# Design review: a nanobody against the GTP-binding protein Era

Target, Era from Rhodobacterales (possibly a single domain): MTRLTTDFWISAYLKRLRLEAIPAFITKRGDSISGAVIVKINTLDGRAQSFYKTYNFELDEWCWDILISGSDLEVENSLKKQKTIDQDLWVIEVEDREGRHLLSEEGLAG

Starting nanobody: EVQLVESGGGLVQPGGSLTLSCAASGSTSGIQVMAWYRQAPGKKRELVAGINFVGSTYYADSVKGRFTISRDNAKNSVYLQMNSLRAEDTAVYYCAVSRSFEERLDHWGQGTLVTVSS

Co-folded model of the target and the binder:
């Protein structure tokens, strides 16, 4: 059984954002096969949110959940902490004034 | 490949306590979720408790207030503290993990038997 690799998912995600003309960047590369991913959405007004993929035991499904919402500085400090804890972590920054991150789209939601 | 080894099971009287441990080894990069399941004879395997890499926890209603899950990310280990044990807690307990972008919890240990009897 072939597992979806993290780098394949990231490539697909970035292509989907590009199709919508939403700028996005890999700000930390992690383990290509199984690294965790945190997505930061920067709304370009000094505020940001970060999301992480986790298993929702009540719904028996994978989902993206909010790790932190706050000022850009607060979110960046949270990201620094997570990078220290998990050296295999990927971080993606998405920039959109309307907060479009597309993580709830079919095929990306988990 | 991820290998999971459970330990800490045994025979205990009702009202007693046990701590289960599970250590992950091998390809442990990206372990996001660690969980304990149990299976009593003739029954389906059921979720007992889960914990994600940021420390958020979930418990089945039948064990809330009696069981506590915790993890040590540096050791890639997960623990289940079981207090106030009851006969219905008798089961084989399994550790399970999932890494990023896996569809299901699909890495499982061999199980450790917990027997609660007077």

The site centres on target strand residues Tyr52, Lys53, Thr54, Tyr55 and Trp62 and loop residue Phe57. The nanobody meets it with all three CDRs, and CDR3 also reaches target Arg3, Thr6 and Trp9. Both chains are numbered sequentially, without an antibody scheme.

All structures and effects on binding here are computed, not measured. Each design is compared with the template, the best design so far, which is initially the starting nanobody.

1. S98I replaces a CDR3 serine that rests against target Trp62. Predicted binding is about the same, and the template stays. Ile98 reaches target Tyr55 as well as Trp62, but binder Val33 loses its Trp62 contact, so the changes may cancel.

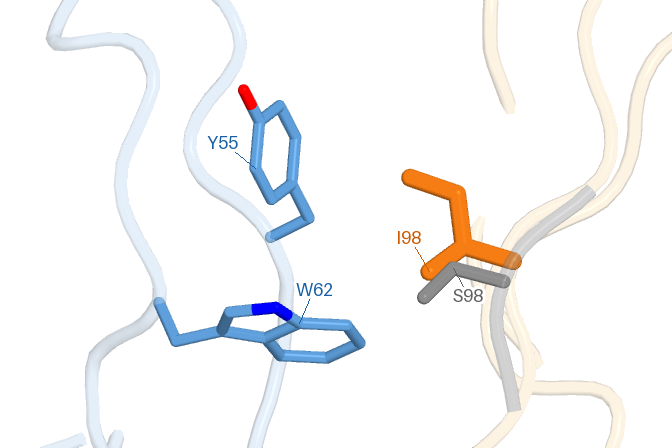
S98I beside target Tyr55 and Trp62, with the old side chain gray, the new one orange and target residues blue. Throughout, dashed lines are the polar contacts of just the one model drawn; only those that persist from model to model count as bonds in the text.

2. E103P changes a CDR3 glutamate whose backbone hydrogen-bonds to target Trp62. The substitution is expected to make little difference and is not kept. Pro103 only grazes Trp62, suggesting that the bond matters little in this template.

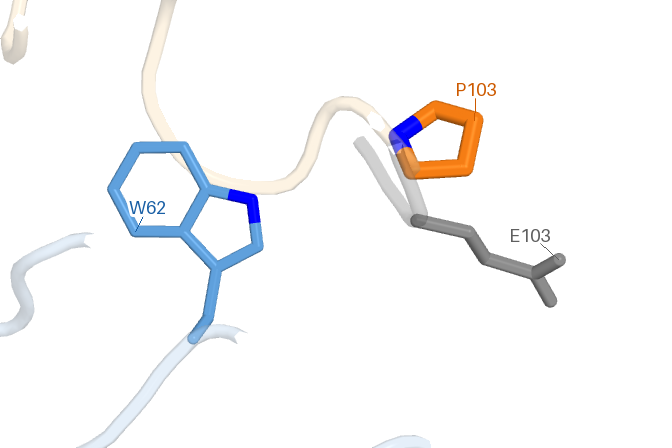
E103P beside target Trp62.

3. F101W enlarges a CDR3 ring lying against target Thr6, Trp9, Val37 and Lys53. Modelled binding holds level, so Phe101 remains. Trp101 keeps those partners, reaches target Trp64 and hydrogen-bonds to Thr6, but contacts lost by binder Gln32, Arg99 and Glu102 may offset this.

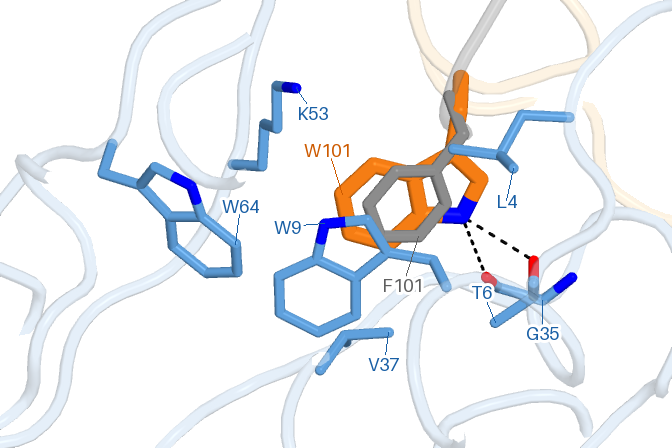
F101W among target Thr6, Trp9, Val37, Lys53 and Trp64.

4. V33W alters a CDR1 valine that sits against target Tyr55, Phe57 and Trp62. The design is predicted to bind worse and is set aside. It cannot be placed reliably on the target; plausibly the indole is too large for the space among these rings.

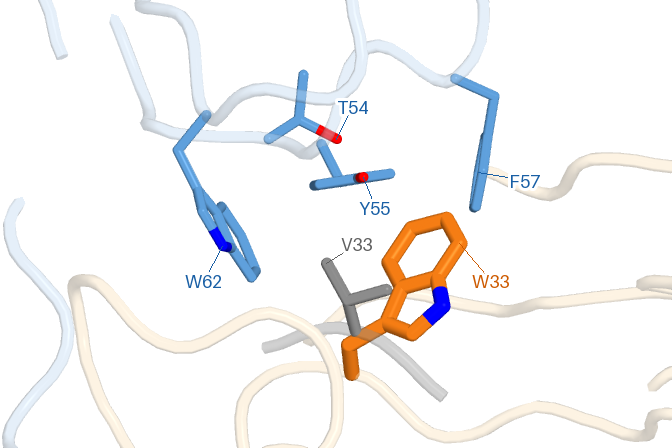
V33W with target Thr54, Tyr55, Phe57 and Trp62.

5. F53H exchanges a CDR2 phenylalanine in contact with target Tyr52. This is expected to hurt, and Phe53 stays. No dependable model of the complex emerges, though a smaller, more polar ring may cover the tyrosine less well.

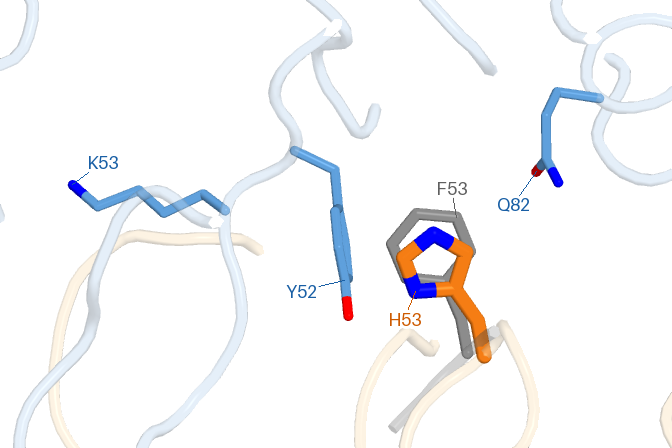
F53H with target Tyr52, Lys53 and Gln82.

6. Y58H replaces a CDR2 tyrosine lying along target Phe57 and Glu58. The prediction is essentially unchanged, as is the template. His58 keeps both contacts, so another flat ring seems adequate here, although binder Gln32 loses its hydrogen bond to the backbone of target Lys53.

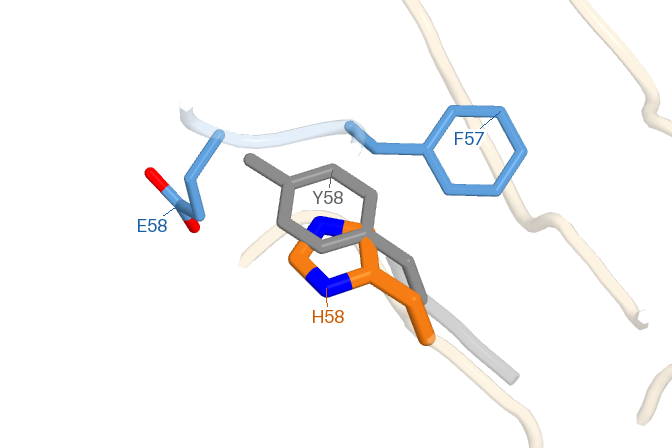
Y58H beside target Phe57 and Glu58.

7. N52L changes the CDR2 asparagine that hydrogen-bonds to target Tyr52 and Thr54. The result is a predicted loss, and Asn52 is retained. The binding geometry is uncertain, but leucine is similar in size and cannot form those bonds, which suggests a need for polarity.

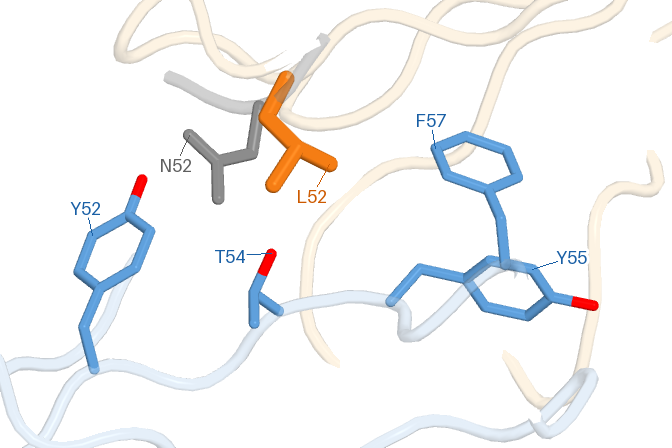
N52L with target Tyr52, Thr54, Tyr55 and Phe57.

8. L105F replaces a CDR3 leucine that only brushes target Tyr55 and Phe57. The design is predicted to bind better and becomes the template. Phe105 lies against both rings, and this aromatic packing probably contributes. Elsewhere, binder Glu103 gains a salt bridge to target Lys53, binder Ser29 settles against target Asp88, and binder Ser100 bonds to the backbone of target Ser34. Binder Phe101 leaves Lys53, and binder Glu102 loses its backbone bond to target Trp62.

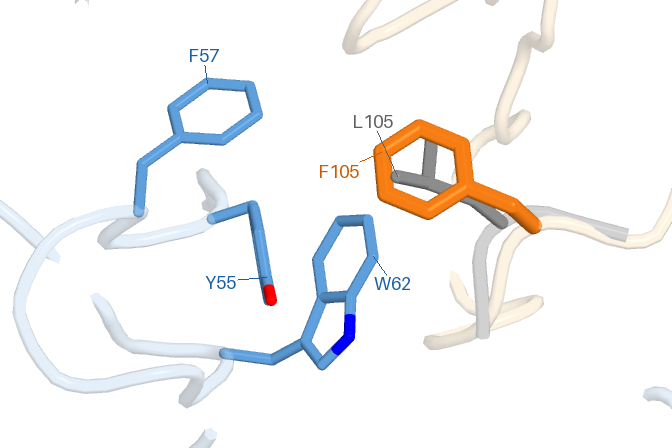
L105F beside target Tyr55, Phe57 and Trp62.

9. E103Y changes the glutamate that now pairs with target Lys53 and meets target Trp62 through packing and a backbone hydrogen bond. It is predicted to diminish binding and is dropped. Tyr103 makes only glancing contact with target Thr2 and Trp62, and binder Ser100 loses bonds to the target backbone. The missing salt bridge is a likely cause.

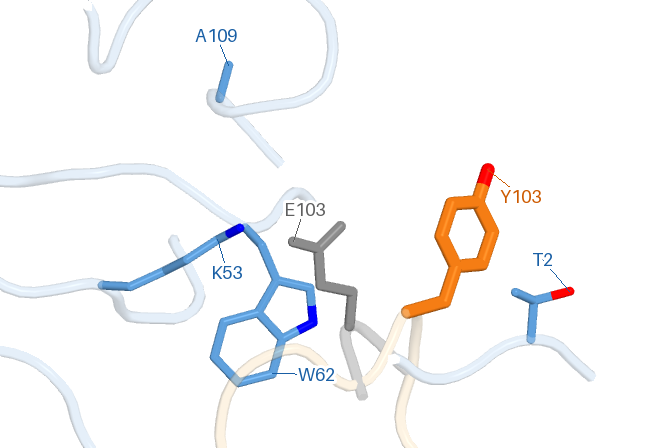
E103Y with target Thr2, Lys53, Trp62 and Ala109.

10. E103I puts a branched hydrocarbon in place of the same glutamate, the partner of target Lys53 and Trp62. The predicted loss is large, and the template stands. Ile103 scarcely reaches target Tyr55 and Trp62 and cannot pair with the lysine. Binder Ser29 also leaves target Asp31, but the contacts do not clearly explain why isoleucine fares worse than tyrosine.

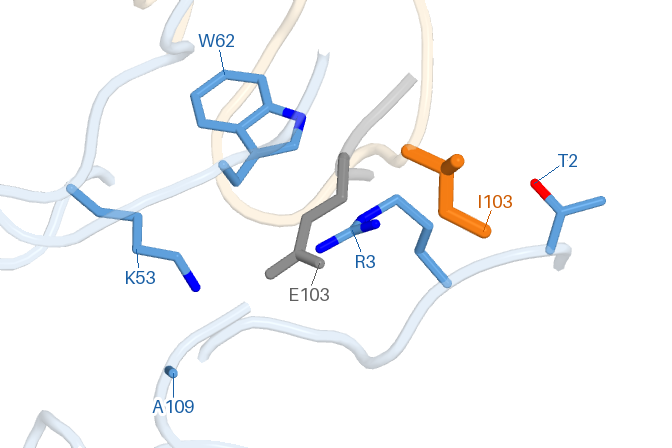
E103I with target Thr2, Arg3, Lys53, Trp62 and Ala109.

11. S56T adds a methyl group to a CDR2 serine at the fringe of target Tyr52. No real change in binding is expected, and Ser56 stays. Thr56 is just as peripheral. Binder Phe53 loses contact with Tyr52, and binder Ser100 its bonds to target Ser34 and Gly35, at no apparent cost.

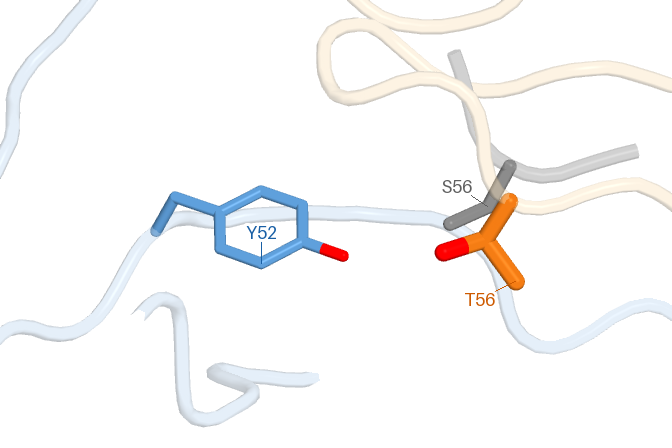
S56T beside target Tyr52.

12. E103P is now made in the Phe105 template, where the glutamate engages target Lys53 as well as Trp62. This design is predicted to bind worse and is not carried forward. Pro103 merely skims target Met1 and Trp62. The same substitution was neutral in design 2, so the glutamate probably matters more once it forms the salt bridge.

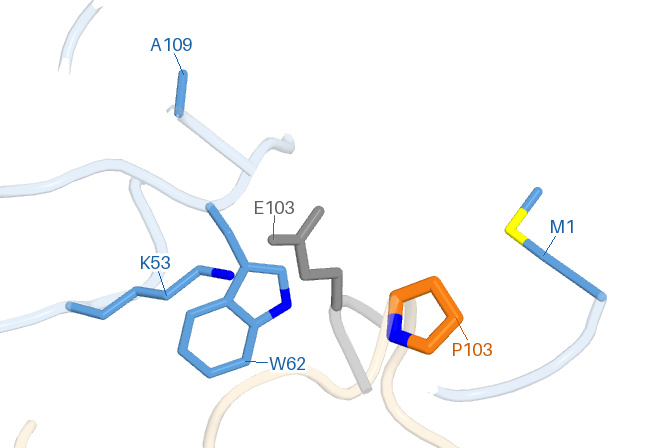
E103P with target Met1, Lys53, Trp62 and Ala109.

13. E103F sets a nonpolar ring where the glutamate meets target Lys53 and Trp62. It is expected to hurt, so Glu103 remains. Phe103 does lie against target Trp62 and Gly110, but that packing apparently cannot replace the charge pair.

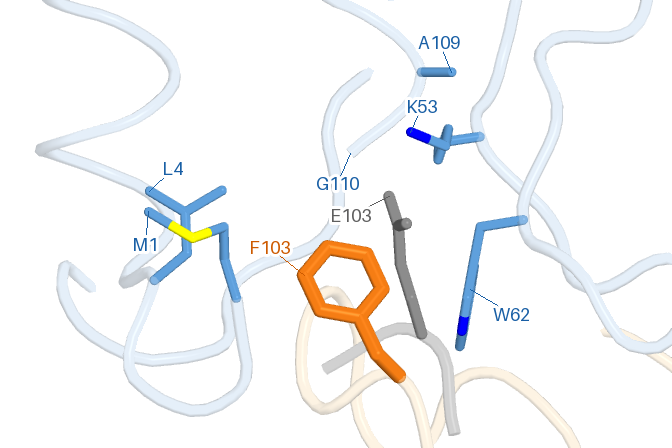
E103F with target Lys53, Trp62, Ala109 and Gly110.

14. F105M puts a flexible chain in place of the CDR3 ring that contacts target Tyr55 and Phe57. Predicted binding diminishes, and Phe105 is kept. Met105 finds no consistent partner on the target. As with leucine, being hydrophobic seems insufficient without a broad, rigid face.

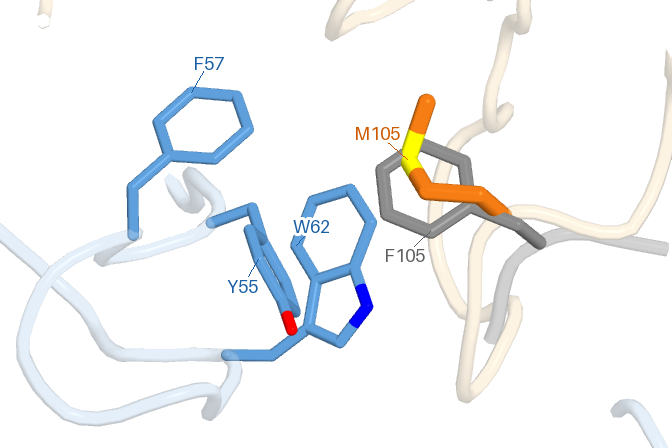
F105M beside target Tyr55, Phe57 and Trp62.

15. Y58R introduces a positive charge where the CDR2 tyrosine meets target Phe57 and Glu58. The design is predicted to bind far worse and is discarded. Its placement is too uncertain to read contacts from. Since histidine was tolerated in the earlier template, a ring may matter more here than a charge opposite Glu58.

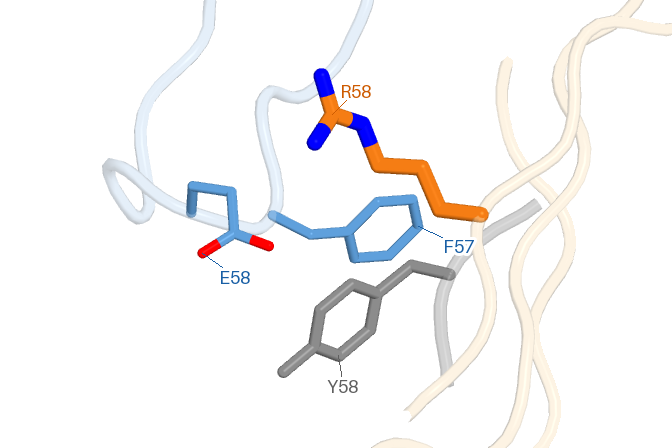
Y58R beside target Phe57 and Glu58.

16. V33L adds one carbon to the CDR1 side chain nestled among target Tyr55, Phe57 and Trp62. A large predicted loss follows, and Val33 stays. There is no trustworthy model of this complex. Both larger residues tried here fare poorly, suggesting a tight fit around valine, though size alone does not explain the severity.

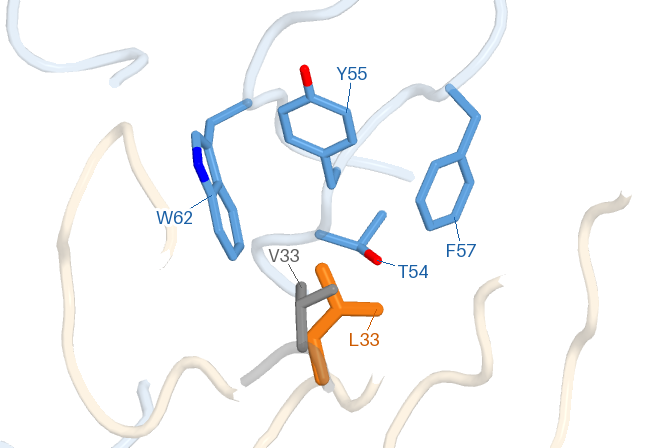
V33L with target Thr54, Tyr55, Phe57 and Trp62.

17. Q32I replaces a CDR1 glutamine that, in this template, only lightly contacts target Ala36 and Lys53. It is predicted to boost binding, and the design becomes the template. Ile32 rests against target Lys53 and Trp62, probably offering a better nonpolar partner for the lysine's carbon chain and the indole. Binder Phe53 gains contact with target Ala36 and binder Phe105 with Trp62, while binder Ser100 loses its bonds to the backbone of target Ser34 and Ala36.

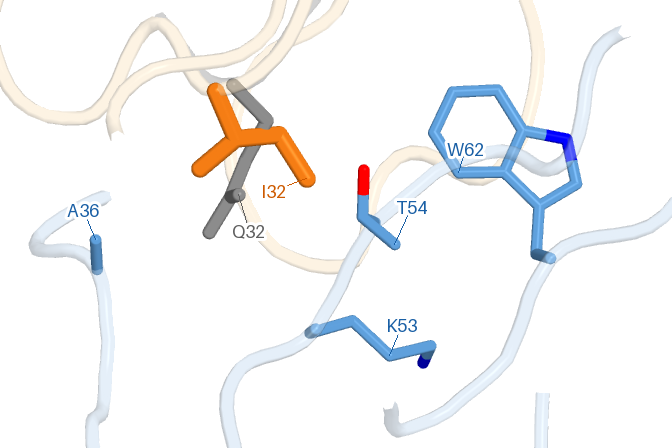
Q32I with target Ala36, Lys53, Thr54 and Trp62.

The best design overall is Q32I+L105F: EVQLVESGGGLVQPGGSLTLSCAASGSTSGIIVMAWYRQAPGKKRELVAGINFVGSTYYADSVKGRFTISRDNAKNSVYLQMNSLRAEDTAVYYCAVSRSFEERFDHWGQGTLVTVSS

It is predicted to bind far better than the starting nanobody, with moderate confidence in the modelled interface.

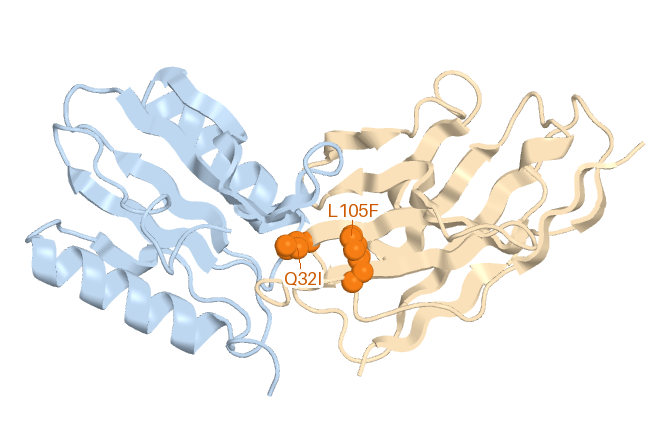
The whole Q32I+L105F complex, with the target pale blue, the binder pale orange and the substituted side chains as orange spheres.

The predictions favor a binder that fits closely around the target's aromatic patch of Tyr55, Phe57 and Trp62. On the nanobody, that means an aromatic ring at 105, a compact valine at 33 and a nonpolar isoleucine at 32. In CDR2 they favor phenylalanine at 53 against target Tyr52 and a flat ring at 58 along target Phe57 and Glu58. At binder position 101, facing target Thr6, Trp9 and Val37, phenylalanine and tryptophan do about equally well in the starting template.

Polar partners appear to matter alongside this packing: binder Asn52 for target Tyr52 and Thr54, and, once Phe105 is present, binder Glu103 for target Lys53. The predictions argue against enlarging binder Val33, making position 52 hydrophobic, placing histidine at 53 or arginine at 58, giving up the ring at 105, or removing the charge at 103 when its salt bridge is formed.